The target was a DUF2218 domain-containing protein from Nocardia, possibly a single domain of it.

Target sequence: MPTLEARIPTDRPARYLRQFRTHAEAMASPRGRRLRAHAGNQHSPNTVQLRVEGTDDRTVAHFDPWGTCTLTATTNTLVIRLDAPDTTALDRLRDLITADLARFARGALTIEWNPIQFRTG

Starting nanobody (VHH), numbered sequentially along the chain: QVQLQESGGGLVQAGGSLRLSCAASGTISSFIVLGWYRQAPGKEREFVATIFGPDFLFYADSVKGRFTISRDNAKNTVYLQMNSLKPEDTAVYYCAVKESFFSGDYYWGQGTQVTVSS

Folding the sequences together gives this model.
Amino acid sequence: MPTLEARIPTDRPARYLRQFRTHAEAMASPRGRRLRAHAGNQHSPNTVQLRVEGTDDRTVAHFDPWGTCTLTATTNTLVIRLDAPDTTALDRLRDLITADLARFARGALTIEWNPIQFRTG
Amino acid sequence: QVQLQESGGGLVQAGGSLRLSCAASGTISSFIVLGWYRQAPGKEREFVATIFGPDFLFYADSVKGRFTISRDNAKNTVYLQMNSLKPEDTAVYYCAVKESFFSGDYYWGQGTQVTVSS
């Protein structure tokens, strides 16, 4: 499963995680049928089902069918992990989250996404 | 620093349609989140529909298949097309914009009343 991680230094990681979770929970739907009947834009995969779970320090947002965004607040870092079923879906989710972080940073930050590596040995 | 004004509300019979508009006094293309919320009497404000980023569309389960959110950046306007209206859709509808999921507050409009009679 394609995976990316960004580590964002901040003195307010829990606050940003809480703000993200609050807004995602307001938009989240219970499990149900996904409907594409109103795909007025010609790119029908743009309709997303959002499901949210987690704790005070960790939020998992499911952007079905594109993938999962996991936020973890440490002492001085907001960690964002993206998981997707393929690289096309990963790139779309990455671009969305990158655009949101750029608005948060007013364009002053360069976001570095790194693949998650397995250690052998 | 953005002001939002909703229009297009009114009284409509069940099964009918309305189109809400939200005119912005500033550029909406600089906001990541553009959305519609509603509040019925005695209830908390609830999510209806959102455009996240350039083209990611989210809908509450209660409105999927009936409502369509869209925008026109040239006119600084967000739209909500509401079809197959039900009495349960009766509420004040608010336009809202937000710069990021991670920080800041929504900028809210003043709301427009939608009343669906049976």
């Amino acid at each position: 499963m394609p995976t990316l991680e960004a580590r964002i230094p901040t003195d307010r990681p829990a606050r940003y995680l809480r703000q993200f979770r609050t807004h995602a929970e307001a938009m989240a739907s219970p499990r149900g049928r996904r409907l594409r009947a109103h795909a007025g834009n010609q790119h029908s995969p743009n309709t997303v089902q959002l499901r949210v779970e987690g704790t005070d320090d960790r939020t998992v947002a499911h952007f079905d069918p594109w993938g999962t965004c996991t936020l973890t607040a440490t002492t001085n870092t907001l960690v964002i992990r993206l998981d997707a079923p393929d690289t096309t879906a990963l790139d779309r989710l990455r671009d969305l989250i990158t655009a949101d972080l750029a608005r948060f940073a007013r364009g002053a930050l360069t976001i570095e996404w790194n693949p998650i590596q397995f250690r052998t040995g | 620093q953005v002001q939002l004004q909703e229009s297009g509300g009114g009284l409509v019979q069940a099964g009918g349609s309305l189109r809400l508009s939200c005119a912005a006094s500033g550029t909406i293309s600089s906001f990541i989140v553009l959305g519609w919320y509603r509040q019925a009497p005695g209830k908390e404000r609830e999510f209806v529909a959102t455009i996240f980023g350039p083209d990611f569309l989210f809908y509450a389960d209660s409105v999927k298949g009936r409502f369509t959110i869209s925008r026109d950046n040239a006119k600084n306007t967000v739209y909500l097309q509401m079809n197959s209206l039900k009495p349960e859709d009766t509420a004040v509808y608010y336009c809202a914009v937000k710069e990021s999921f991670f920080s800041g507050d929504y900028y809210w409009g003043q709301g427009t009343q939608v009343t669906v009679s049976s």

All structures and binding outcomes here were computed, and none was checked by experiment.

Trial 1 swapped F to N at position 102, in the binder's CDR3, and gave a far poorer predicted binder. The phenylalanine had nestled among target residues F20, L71, I80, D100, L101 and F104. With asparagine, the binder could not be placed reliably, suggesting that this largely nonpolar pocket needed a large hydrophobic occupant.

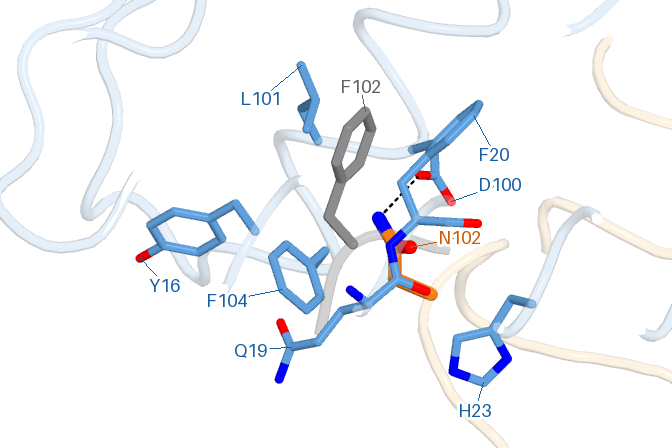
F to N at binder position 102 near target F20, L101 and F104, with the old side chain gray, the new one orange and target residues blue. In every panel, a dashed line is a polar contact in that particular model; a bond that most other predictions lack is treated as absent in the text.

In trial 2, L to S at CDR2 position 57 was predicted to be deleterious. The leucine's backbone had paired with that of target N46 and V48, whereas the variant's placement was uncertain. Serine can form the same backbone hydrogen bonds, so the contacts did not explain the loss.

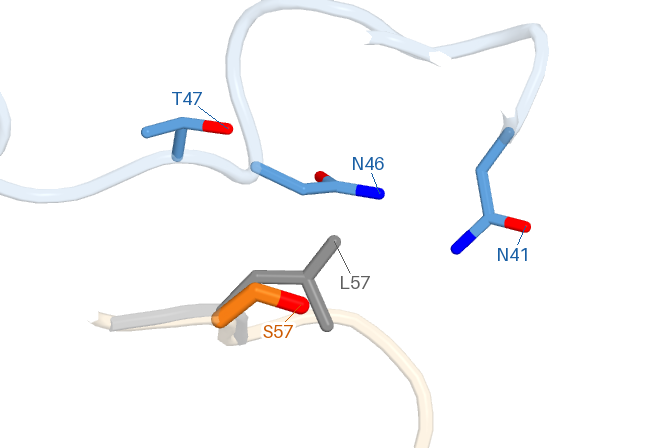
L to S at position 57, overlaid on the earlier pose, with target N41, N46 and T47.

Trial 3, F to Q at CDR3 position 101, left the design much less likely to bind, by the model. The ring had rested against target F20, H23 and M27, while its backbone hydrogen-bonded to target D100. No dependable binding mode emerged, probably because a polar amide was a poor substitute on that aromatic and hydrophobic surface.

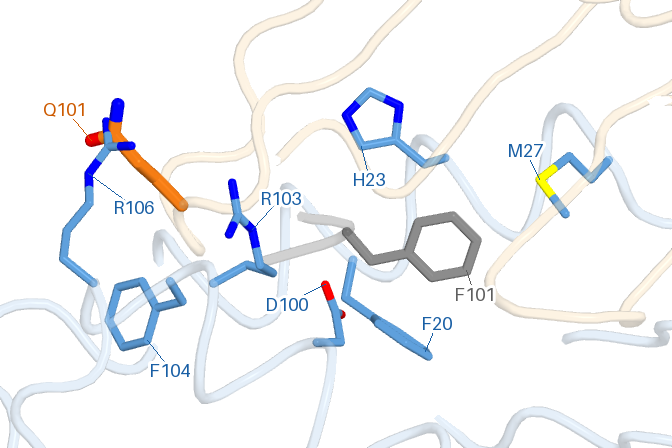
F to Q at position 101, overlaid on the earlier pose, with target F20, H23, M27 and D100.

Trial 4 changed S to P at CDR3 position 103 and produced a poorer predicted binder. The serine had touched target F104, but the variant had no well-defined pose. Proline restricts the backbone and lacks an amide hydrogen, which may have disturbed the loop carrying binder F101 and F102.

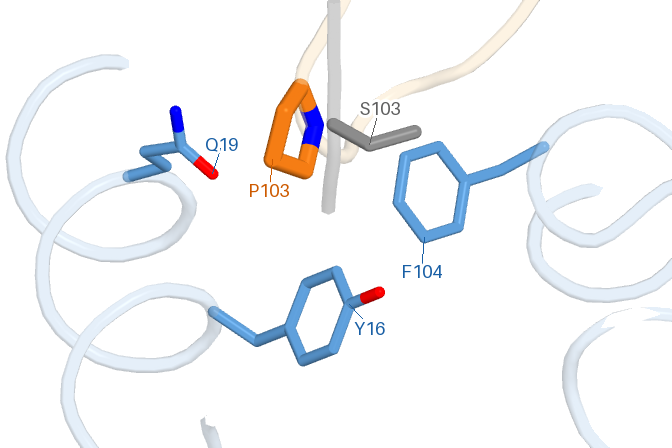
S to P at position 103, with target Y16, Q19 and F104.

The swap in trial 5, T to L at CDR2 position 50, was predicted to be deleterious. Threonine had lain against target M27, and with leucine the arrangement of the complex became uncertain. Although leucine generally suits a methionine neighbour, it may have been too bulky here. The starting nanobody remained the best design so far.

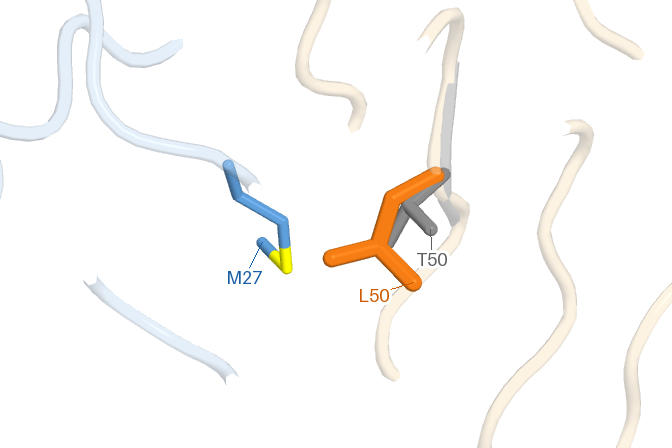
T to L at position 50, overlaid on the earlier pose, with target M27.

Trial 6 swapped E to R at CDR3 position 99, making the design more likely to bind, by the model. Glutamate had formed a salt bridge with target R106. Arginine instead lay along target R103, with its positive charge close to R106, and binder L57 gained contact with target N46. The new packing may have outweighed the repulsion, although charge alone would have suggested the opposite result. R99 was carried forward.

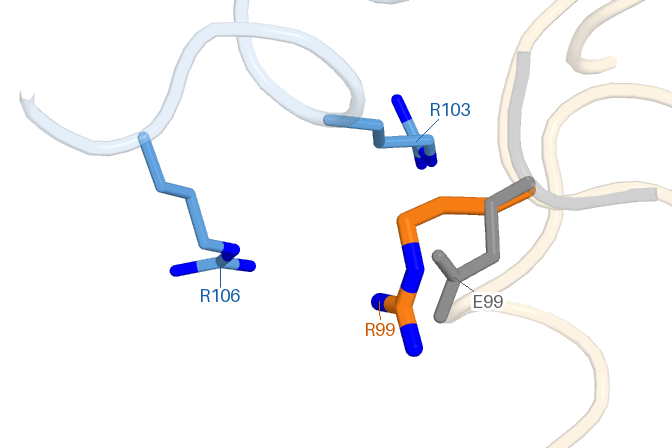
E to R at position 99, with target R103 and R106.

In trial 7, G to P at CDR3 position 104 was predicted to be beneficial. The glycine's backbone hydrogen bond to target Q19 gave way to contact between the proline ring and the same residue. Replacing a flexible residue with a rigid one may have steadied the loop in a suitable shape. P104 joined R99 in the best design so far.

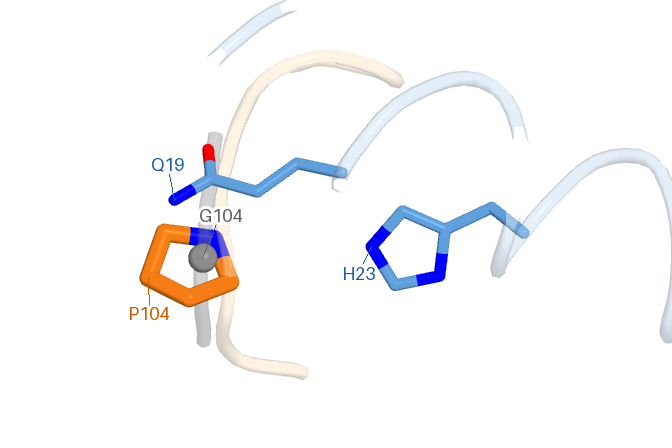
G to P at position 104, with target Q19 and H23.

Trial 8, F to S at CDR2 position 58, yielded a poorer predicted binder. Phenylalanine had covered target M27, V48, L50 and F63, whereas serine only hydrogen-bonded to the V48 backbone. Binder F52 picked up contacts with M27 and V48, but binder L57 and P104 lost their packing against target N46 and Q19, respectively. A hydrogen bond apparently could not replace coverage of this hydrophobic patch.

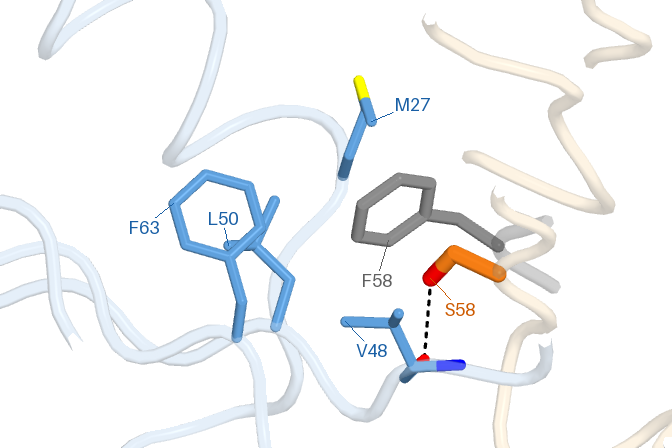
F to S at position 58, with target M27, V48, L50 and F63.

Trial 9 changed S to F at CDR3 position 103 and was predicted to be strongly deleterious. In the best design so far, the serine's backbone hydrogen-bonded to target H23. Phenylalanine lost that bond and leaned on target F104, while binder S29 and I32 in CDR1 lost their contacts with target R103. Together with the proline result, this suggested that the position needed a small residue that left the loop's shape intact.

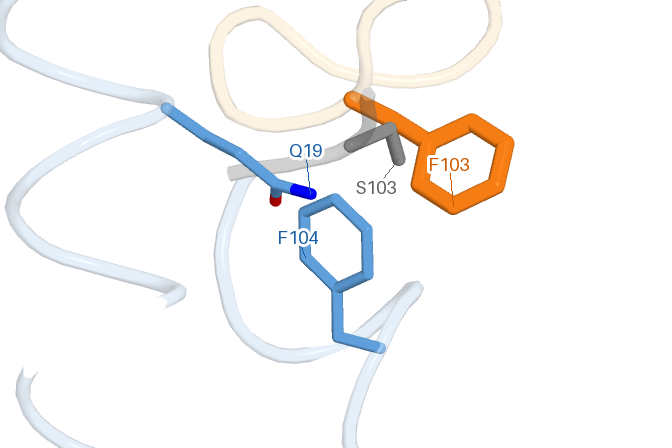
S to F at position 103, with target Q19 and F104.

After F to Q at CDR1 position 31, in trial 10, the design was less likely to bind, by the model. Phenylalanine had only grazed target R103, whereas glutamine lay against it and added a hydrogen bond through its backbone. However, binder S29 lost its own bond to R103, and binder I32 lost contact with target A99 and D100. The local gain may have come at the expense of the rest of CDR1.

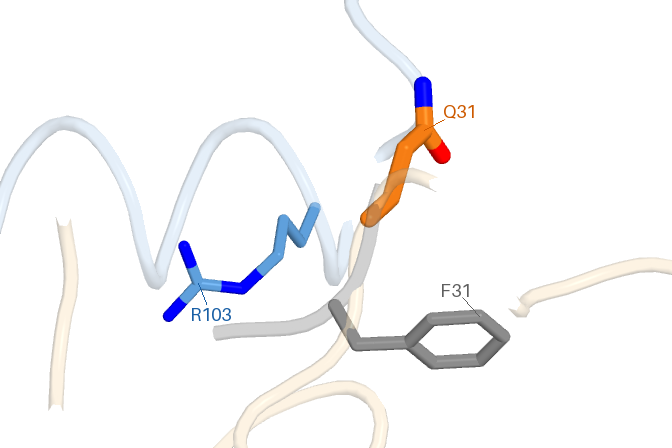
F to Q at position 31, with target R103.

Trial 11 swapped F to V at CDR2 position 52, giving a poorer predicted binder. The ring had contacted target F63 and L96. Valine kept L96 and touched target M27 but no longer reached F63, and binder D61 lost its hydrogen bond to target S29. Hydrophobicity alone seemed insufficient without the reach of an aromatic ring.

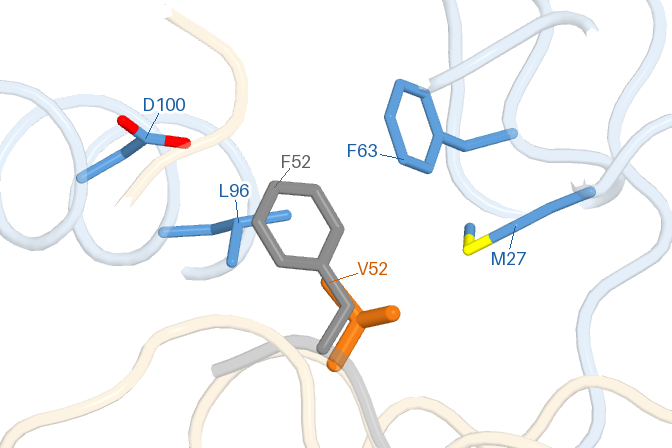
F to V at position 52, with target M27, F63, L96 and D100.

In trial 12, F to N at CDR2 position 56 was predicted to be deleterious. Phenylalanine had spanned target V48, W66, R92, L93 and L96, of which asparagine retained only W66. The salt bridge from binder D55 to target R92 and the hydrogen bond from binder K64 to target Q49 also disappeared. A short polar side chain probably left this mostly hydrophobic site underfilled.

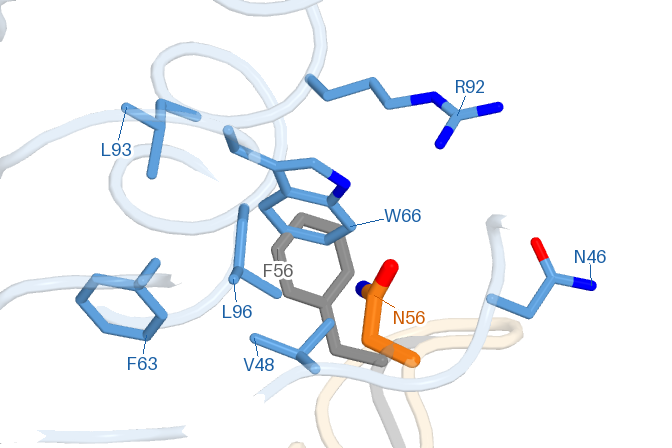
F to N at position 56, with target V48, W66, R92, L93 and L96.

Trial 13, F to Y at CDR2 position 52, gave a better predicted binder. Tyrosine preserved the ring's contacts with target F63 and L96, and it also touched and hydrogen-bonded to target D100. Elsewhere, binder S103 regained contact with target F104. The hydroxyl probably helped by supplying a polar partner for the aspartate without sacrificing aromatic packing. Y52 was kept alongside R99 and P104.

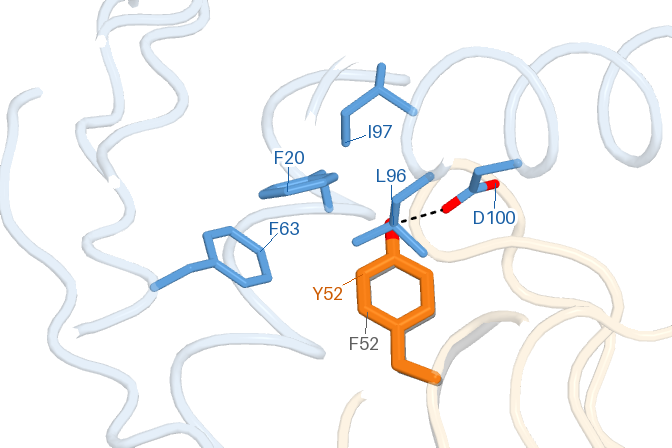
F to Y at position 52, with target F63, L96 and D100.

The swap in trial 14, L to Y at CDR2 position 57, was predicted to be neutral. Like leucine, tyrosine paired its backbone with target N46 and V48 and rested against N46. The ring found no new partner, consistent with an interaction made mainly through the backbone, and L57 stayed.

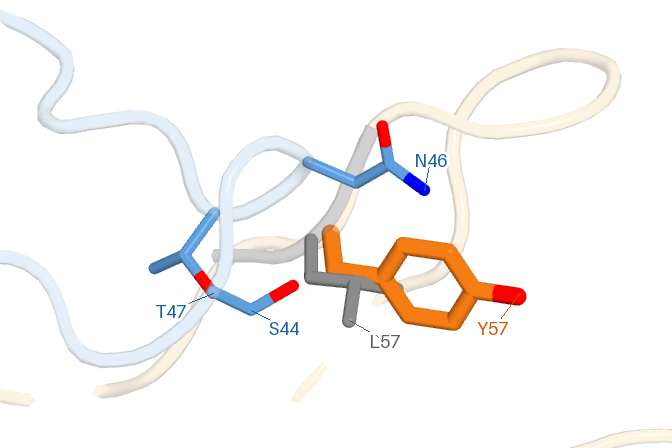
L to Y at position 57, with target S44, N46 and T47.

Trial 15 combined F to M at position 56 with F to I at position 58, both in CDR2, and the design was more likely to bind, by the model. Methionine kept the ring's contacts with target V48, F63, W66 and L96 but gave up R92 and L93. Isoleucine kept target M27, V48 and L50 but gave up F63. Smaller hydrophobic side chains may have fitted together more comfortably, though the contacts alone did not explain the gain. Neither swap was tried alone, so neither could be credited separately. Both were carried forward.

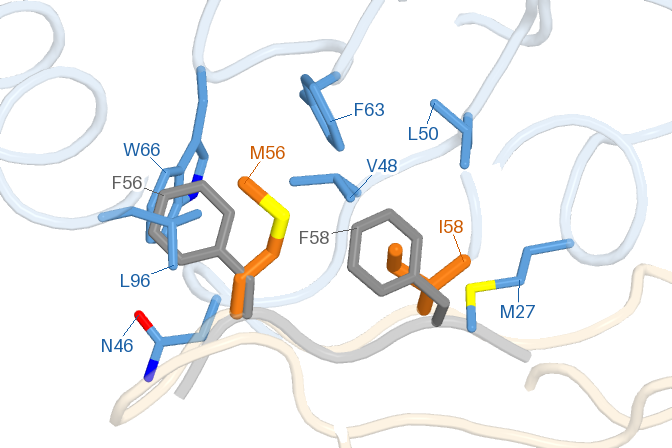
F to M at position 56 and F to I at position 58, with target M27, V48, L50, F63, W66 and L96.

In trial 16, L to I at CDR2 position 57 left the design about as likely to bind, by the model. Isoleucine maintained the backbone pairing with target N46 and V48 but lost the side-chain contact with N46, which therefore seemed dispensable. Since tyrosine had also been tolerated and serine had not, a sizeable side chain may have helped hold the backbone in place. L57 was retained.

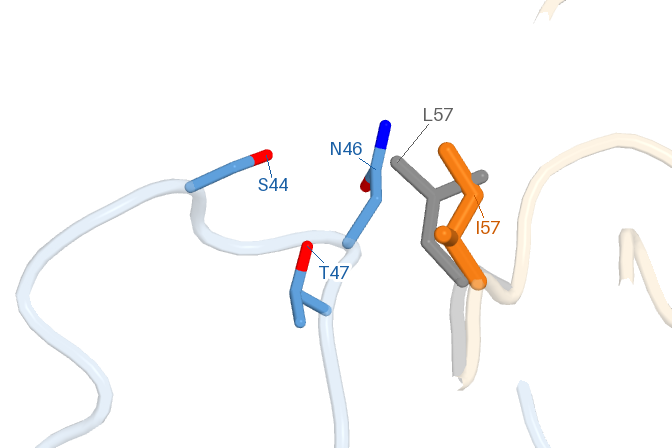
L to I at position 57, with target S44, N46 and T47.

The best design overall came from trial 15 and carried F to Y at position 52, F to M at 56, F to I at 58, E to R at 99 and G to P at 104. It was a far better predicted binder than the starting nanobody, and its interface was modelled with confidence.

Final sequence: QVQLQESGGGLVQAGGSLRLSCAASGTISSFIVLGWYRQAPGKEREFVATIYGPDMLIYADSVKGRFTISRDNAKNTVYLQMNSLKPEDTAVYYCAVKRSFFSPDYYWGQGTQVTVSS

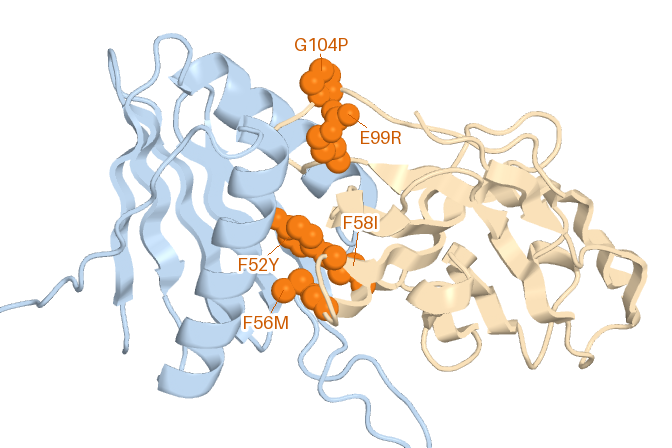
The whole final complex, with the target pale blue, the binder pale orange and side chains differing from the start as orange spheres.

Overall, the predictions favored hydrophobic packing from both CDR3 and CDR2. In CDR3, they favored keeping F101 against target F20, H23 and M27, and F102 in the pocket lined by target F20, L71, L101 and F104. Nearby, they preferred a small serine at binder position 103, proline at 104 and arginine over glutamate at 99. In CDR2, they favored tyrosine at 52 to reach target F63, L96 and D100, and nonpolar residues at 56 and 58, best as the methionine and isoleucine pair, to cover the surface around target V48. Binder position 57 supplied backbone pairing and accepted leucine, isoleucine or tyrosine. The predictions disfavored the polar replacements tried at binder positions 31, 56, 57, 58, 101 and 102, as well as leucine at 50, valine at 52, and proline or phenylalanine at 103.